Rounds of substitution in a minibinder against a PIN domain protein

The target is a PIN domain-containing protein from Acidobacteriota.

Target sequence: MSYFTYDTSVIISRKLADLPGLPGSFLMSAVVLMELTASARDDSERKLYERLFRQYQQDNSLIVPDDDDWLLASRILFWLTQGRRRTARGKLKRMPTGAAQRMALDVLIAVSARRWKATVVTENYDDFKAIQRYCNTKVAKASDFFRRR

Starting binder: EKIEGNKYALHLFIFILLILFKKAKSDGDERKKLLDEINELIEKMFSFKRRVKKSNSSSSEAVEKQLEEIQKQFQEIVEKLEKSQ

Predicted structure:
Amino acid sequence: MSYFTYDTSVIISRKLADLPGLPGSFLMSAVVLMELTASARDDSERKLYERLFRQYQQDNSLIVPDDDDWLLASRILFWLTQGRRRTARGKLKRMPTGAAQRMALDVLIAVSARRWKATVVTENYDDFKAIQRYCNTKVAKASDFFRRR
Amino acid sequence: EKIEGNKYALHLFIFILLILFKKAKSDGDERKKLLDEINELIEKMFSFKRRVKKSNSSSSEAVEKQLEEIQKQFQEIVEKLEKSQ
């Protein structure tokens, strides 16, 4: 059985007409739910995401990073940061805090999905391709995944 | 085969509801009612998934009827969300 998951970019950008047949079983990323919860406009929307978390948890279809995932994620972040510093002597060695945090969440999504052999479907393909250099994870462009026939 | 594809498509419906809800301009009691309807439908979707998994049967008339009810309710909520634009 093949698995797939979405990163947050897919959830915020997809249109209704993009409903293809699914090639496998969906798993929800707890990291993605955390991002959605943080973006909630009010308490009622926050509670919706909390109920979703509980439903996927009860269904045994919630991807949660474990301790080894956290350690691997920290290594990948180190490697990604060092690679960029090499090309940016003196001027580009510092990352904005928000960008570093966003990179960390993408890495956690990819690493935790890896343990399930789940394909990460994303609108930010280049970001996940960069992560893929250091992690045996499957990545698909959302446009390819949802293409109509 | 097509029935199995439809079982897994329910999670895309959840995402479409979330996408439309985040774009909707409803507020107050209207927004709260929409959220309640979305929660109810999501609960039905998970209940359906558990029923199909437990029964080991993919072709019962009851399963197909339940899926049709979910799809109808999905479409009704989508129409409400689109009107809230």

All structures and outcomes here are computed predictions, judged at the interface, and none is measured.

The first round substitutes His11Met and Phe15Ile in the binder's first helix. His11 touches target Phe26 and hydrogen-bonds to Tyr56, while Phe15 lies against target Tyr6 and Ile11. The predicted consequence for complex formation is no real difference. Met11 loses the hydrogen bond, but Ile15 reaches target Tyr6 and Phe26, perhaps compensating.

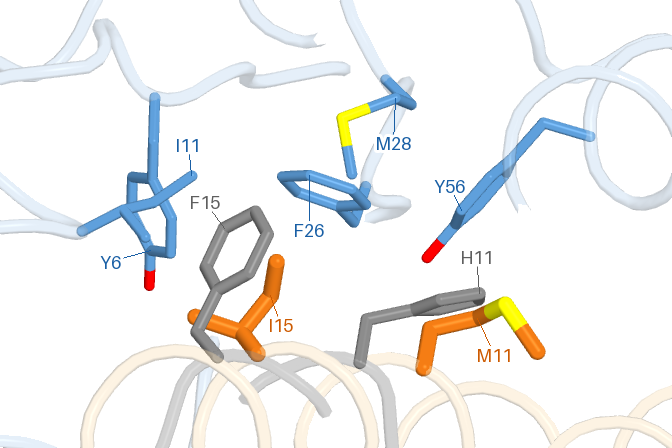
His11Met and Phe15Ile near target Tyr6, Ile11, Phe26 and Tyr56, with old side chains gray, new ones orange and target residues blue. In every panel, a dashed line is a polar contact in that particular model; some don't hold up in repeat predictions, and the text doesn't count them.

Next come Leu12Ile and Phe46His. Leu12 touches target Leu19 and Pro20, and Phe46, in the second helix, covers target Gln55, Tyr56 and Asp59. The change hurts predicted binding. Ile12 shifts to target Leu22, and His46 hydrogen-bonds to Gln55 but leaves the other two, so a smaller, polar ring may cover this patch poorly.

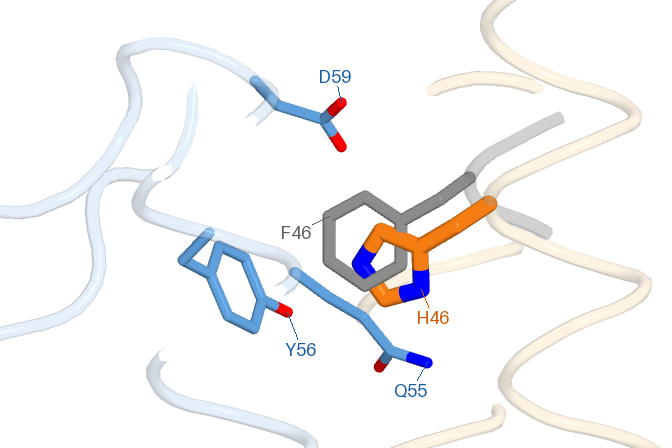
Phe46His beside target Gln55, Tyr56 and Asp59.

Phe46Gln alone replaces that same ring. In this variant, modelled recognition of the target is poorer than in the best design so far. Gln46 keeps only target Gln55, and binder Arg50 loses its hydrogen bond to that residue, suggesting that the broad aromatic face matters.

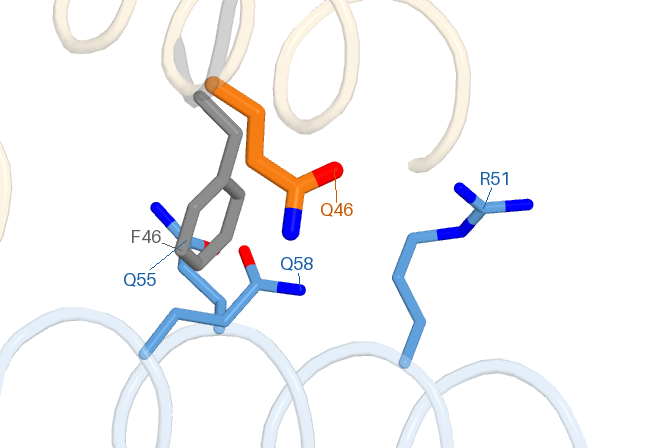
Phe46Gln with target Arg51, Gln55 and Gln58, the old binder overlaid on the new pose.

His11Met returns, now with Lys22Asn. His11 bonds to target Tyr56, while Lys22 hydrogen-bonds to target Ser39 and forms a salt bridge with Glu45. The computed result is a large loss. Met11 makes a backbone hydrogen bond with target Tyr56, but the short, neutral Asn22 keeps neither of the lysine's bonds. Since Met11 was tolerated earlier, losing the lysine is the likelier cause.

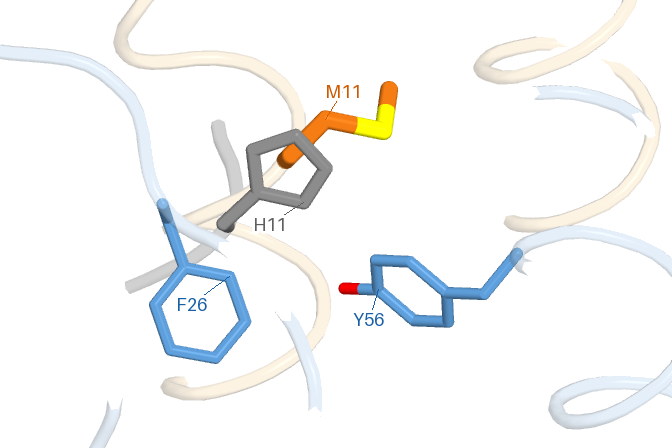
His11Met beside target Phe26 and Tyr56.

The next round pairs Ala9Trp, where alanine only grazes target Leu22, with Leu12Ile, at the contact with target Leu19 and Pro20. The change is about neutral for predicted binding. Trp9 finds no lasting partner and Ile12 only brushes target Leu19, so that hydrophobic contact seems dispensable.

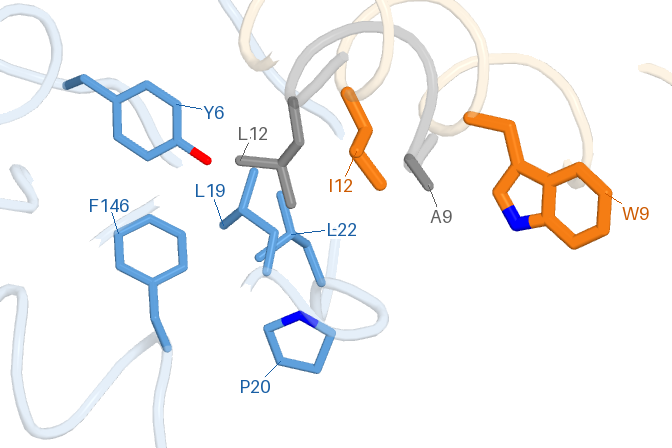
Ala9Trp and Leu12Ile near target Leu19, Pro20 and Leu22.

His11Trp and Ile16Trp replace the histidine at target Phe26 and Tyr56 and an isoleucine against target Leu16 and Leu19. Predicted recognition is poorer than in the best design so far. Trp16 keeps both leucines, while Trp11 loses both aromatic partners. The indole may be too bulky at position 11, though the two effects cannot be separated.

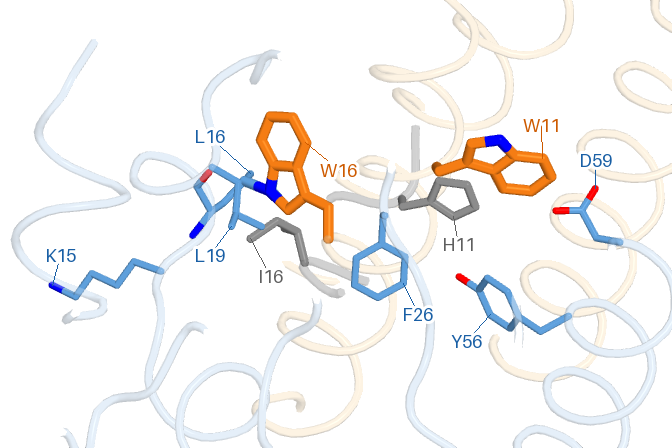
His11Trp and Ile16Trp near target Leu16, Leu19, Phe26 and Tyr56.

Phe21Val shrinks a first-helix side chain that rests against target Glu45. The prediction is a gain in complex formation, and this becomes the best design so far. Val21 touches target Glu45 and Leu48, and binder Ala24 and Ser26 gain backbone hydrogen bonds with target Arg41. Removing the ring probably lets the neighbouring loop settle against the target.

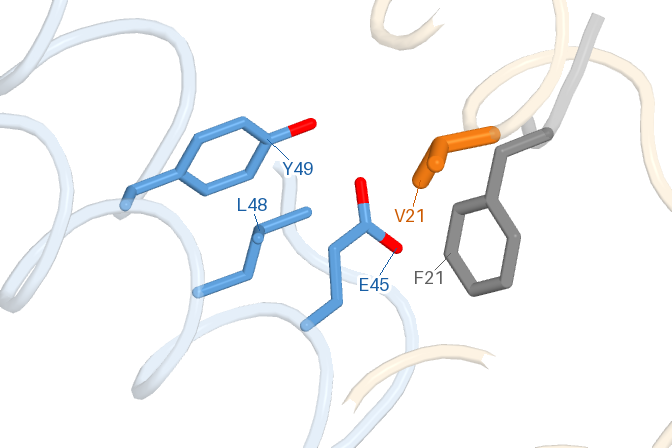
Phe21Val beside target Glu45, Leu48 and Tyr49.

With Val21 kept, Ala9Arg alters a position that has no stable target contact. The substitution is essentially neutral for modelled binding. Arg9 finds no steady partner either, which presumably explains the indifference.

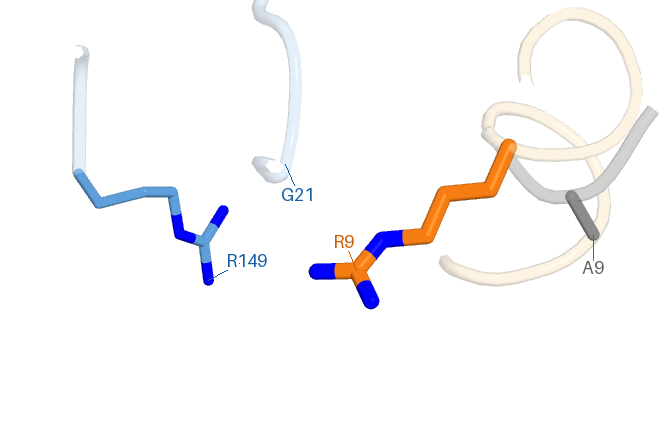
Ala9Arg with target Gly21 and Arg149.

Ile19Glu and Phe46Ser follow. Ile19 touches target Arg14, and Phe46 still covers target Gln55, Tyr56 and Asp59. Computed recognition is far poorer than in the best design so far. Glu19 forms no salt bridge with the arginine, and Ser46 scarcely reaches target Gln55. This fits the earlier losses at position 46, although Glu19 may contribute.

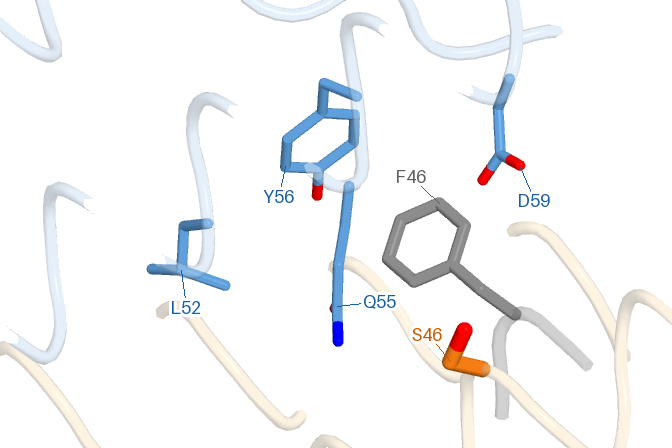
Phe46Ser beside target Leu52, Gln55, Tyr56 and Asp59.

Leu18Val shortens a side chain touching target Leu52, and Lys32Gln replaces one that skims target Ser44. The predicted effect on the complex is negligible. Val18 meets target Tyr49 and Gln32 hydrogen-bonds to Ser44, while binder Phe15 and Leu20 lose contacts, so gains and losses may cancel.

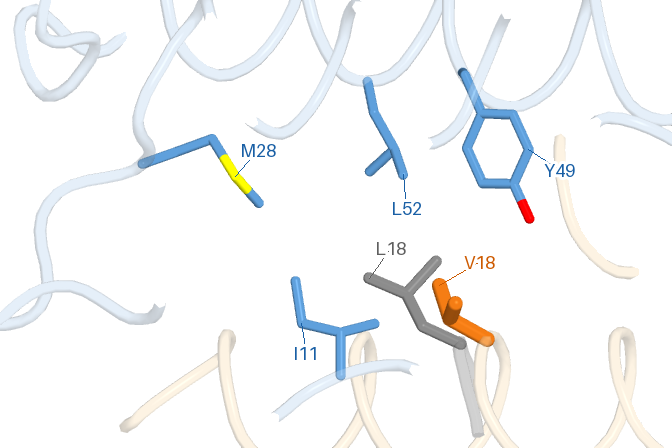
Leu18Val among target Ile11, Met28, Tyr49 and Leu52.

Lys25Arg alters a binder loop residue at the fringe of target Arg41. The change leaves expected binding about the same. Arg25 keeps the charge and stays equally peripheral, and binder Ser26 loses its backbone bond to Arg41 at no evident cost.

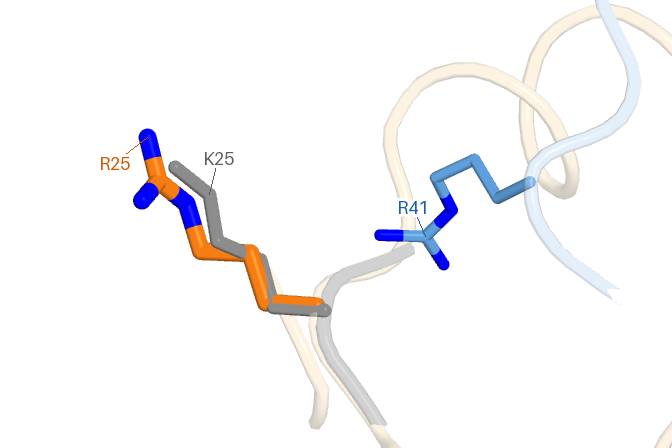
Lys25Arg beside target Arg41.

The next substitutions are Ile16Met and Leu35Lys. Ile16 touches target Leu16 and Leu19, and Leu35 lies against target Ser44 and Glu45. Modelled recognition falls far below that of the best design so far. Met16 keeps only target Leu16. Lys35 gains a salt bridge with target Asp42, but binder Arg31 loses some contact with that aspartate. Crowding two positive side chains here may be costly, though Met16 could share the blame.

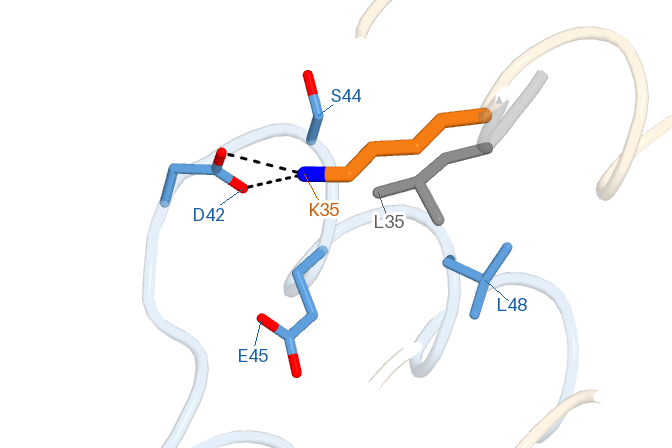
Leu35Lys beside target Asp42, Ser44, Glu45 and Leu48.

Lys32His and Glu82Gln replace residues in marginal contact with target Ser44 and Leu16, respectively. The computed consequence is no appreciable difference. His32 hydrogen-bonds to the serine, as Gln32 did, and Gln82 stays marginal. A bond at this edge apparently adds little.

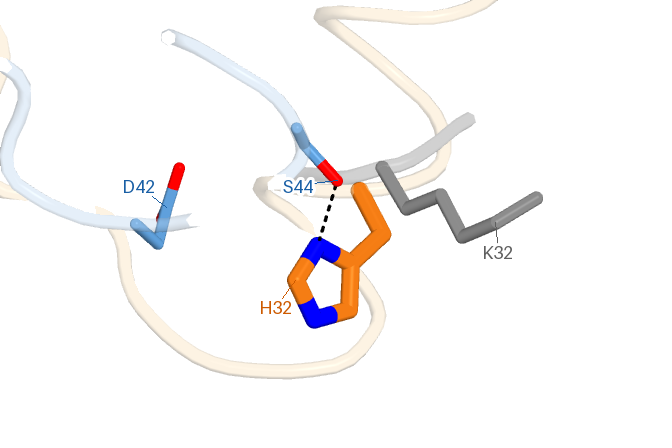
Lys32His near target Asp42 and Ser44.

Ile16Asp and Ile19Tyr replace the isoleucines touching target Leu16 and Leu19, and target Arg14, respectively. The change helps predicted binding and is carried forward. Asp16 hydrogen-bonds to the backbone of target Leu16 and Ala17, and Tyr19 lies along target Ile12 through Lys15. A carboxylate suits exposed backbone amides in a way tryptophan and methionine cannot, and tyrosine offers a broad surface. Either or both could explain the gain.

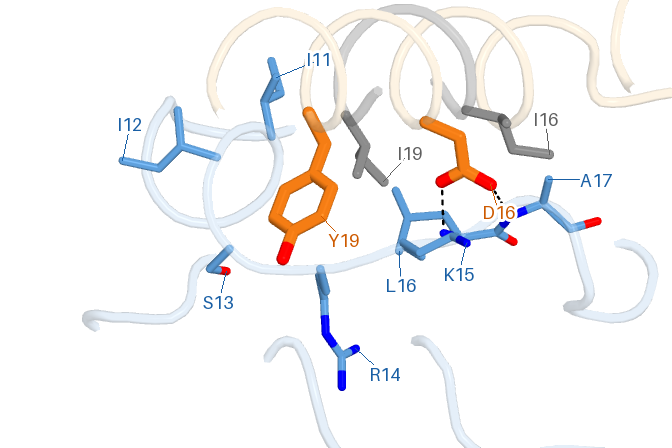
Ile16Asp and Ile19Tyr along target Ile11 through Ala17.

Arg31Thr and Glu43Leu come next. Arg31 forms salt bridges with target Asp42 and Glu45, despite sitting near the like-charged Arg41, while Glu43 hardly reaches target Gln55. Predicted recognition is much poorer than in the best design so far. Leu43 now rests against that glutamine, but Thr31 has no lasting contact. The lost salt bridges are the likeliest explanation.

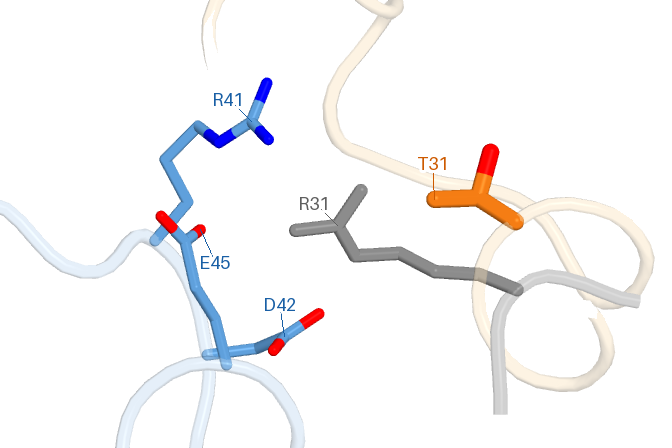
Arg31Thr beside target Arg41, Asp42 and Glu45.

Leu18Met and Ser26Asn alter a leucine now touching target Ile11, Leu48 and Tyr49, and a serine with a backbone bond to target Arg41. The modelled complex shows neither clear gain nor loss. Met18 trades target Leu48 for Leu52, and Asn26 loses the bond. Position 18 seems to accept several aliphatic shapes.

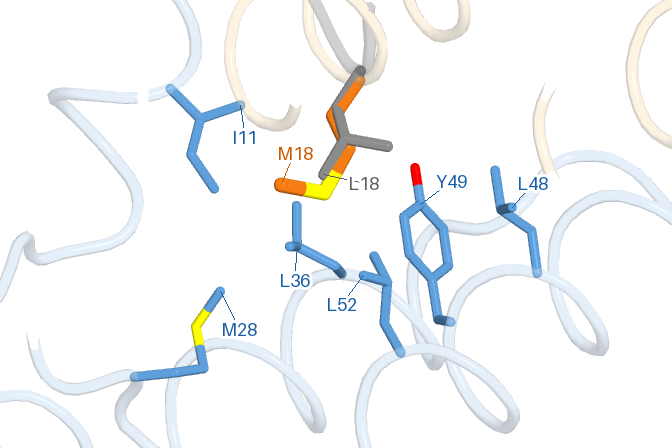
Leu18Met among target Ile11, Leu48, Tyr49 and Leu52.

Lys72Ala trims a third-helix residue with no steady target contact. It is about neutral for computed binding. Ala72 likewise touches nothing consistently, as befits a position away from the interface.

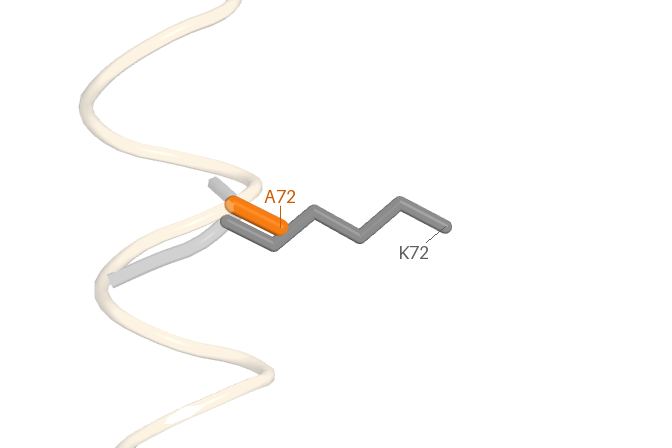
Lys72Ala, with no target residue close enough to draw.

Another round combines Leu12His and Asn39Ile. Leu12 now touches target Tyr6 and Leu16, and Asn39 touches target Leu48 and Arg51. Predicted recognition improves on the best design so far, and both substitutions are kept. His12 retains its neighbours while hydrogen-bonding to target Tyr6 and the Leu16 backbone, and Ile39 extends its contacts to target Lys47. Histidine plausibly satisfies polar groups that leucine cannot, and isoleucine suits the target's leucine and long side-chain stems, but neither is tested alone.

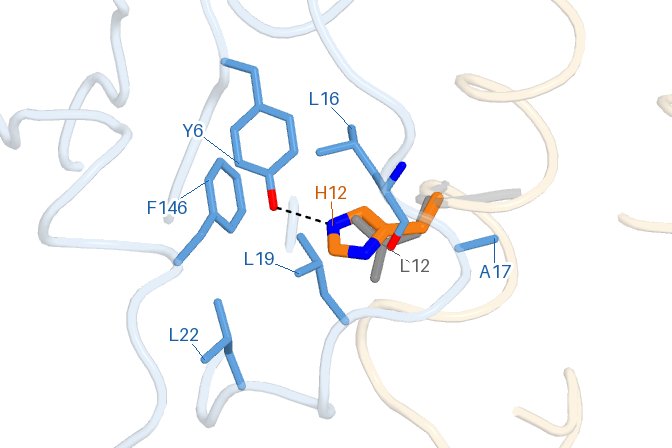
Leu12His near target Tyr6, Leu16 and Ala17.

Tyr8Phe and Ala9Arg change a ring lying against target Phe4, Leu22 and Phe26, and an alanine with no stable partner. The predicted consequence is no clear difference, so neither is kept. Phe8 adds target Tyr6, Gly24 and Ser25, and Arg9 reaches target Gly21. The contacts do not explain why this wider footprint brings no benefit.

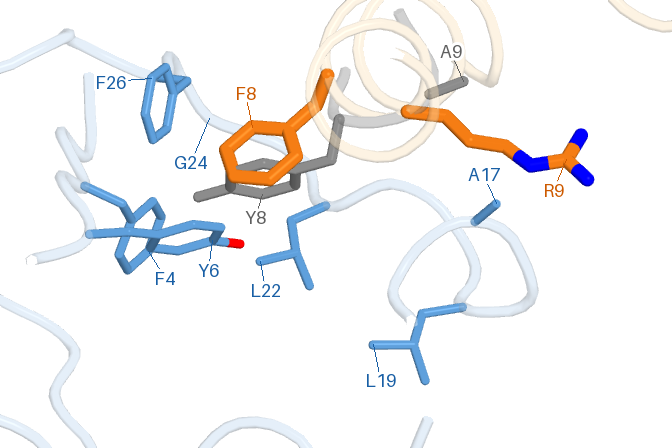
Tyr8Phe and Ala9Arg near target Phe4, Tyr6, Leu22, Gly24 and Phe26.

The best design overall carries Leu12His, Ile16Asp, Ile19Tyr, Phe21Val and Asn39Ile. It is predicted to bind far better than the start, with a confidently modelled interface.

Final binder: EKIEGNKYALHHFIFDLLYLVKKAKSDGDERKKLLDEIIELIEKMFSFKRRVKKSNSSSSEAVEKQLEEIQKQFQEIVEKLEKSQ

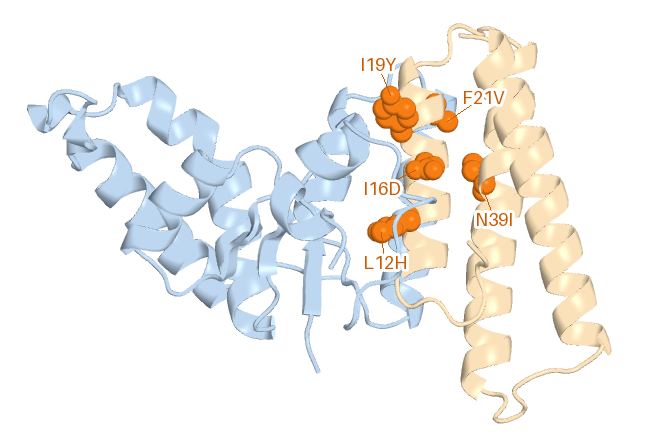
The final complex, target pale blue and binder pale orange, with side chains that differ from the start as orange spheres.

For this target, the predictions favor a first helix that mixes hydrogen bonding with hydrophobic contact. Binder His12 and Asp16 engage the target backbone at Leu16 and Ala17, Tyr19 covers the preceding stretch, and His11 bonds to target Tyr56. Position 18 tolerates leucine, valine or methionine, and position 21 does better with valine than phenylalanine. Long, positive side chains at binder 22 and 31 meet the target's acidic patch at Asp42 and Glu45. Along the second helix, the predictions favor hydrophobic Leu35 and Ile39, and Phe46 over target Gln55, Tyr56 and Asp59.

The clearest thing to avoid is a smaller polar residue at binder position 46. Paired substitutions also argue, less directly, against removing the charge at 22 or 31, adding lysine at 35 or placing tryptophan at 11. The changes tried at binder 9, 25, 32, 72 and 82 make little predicted difference.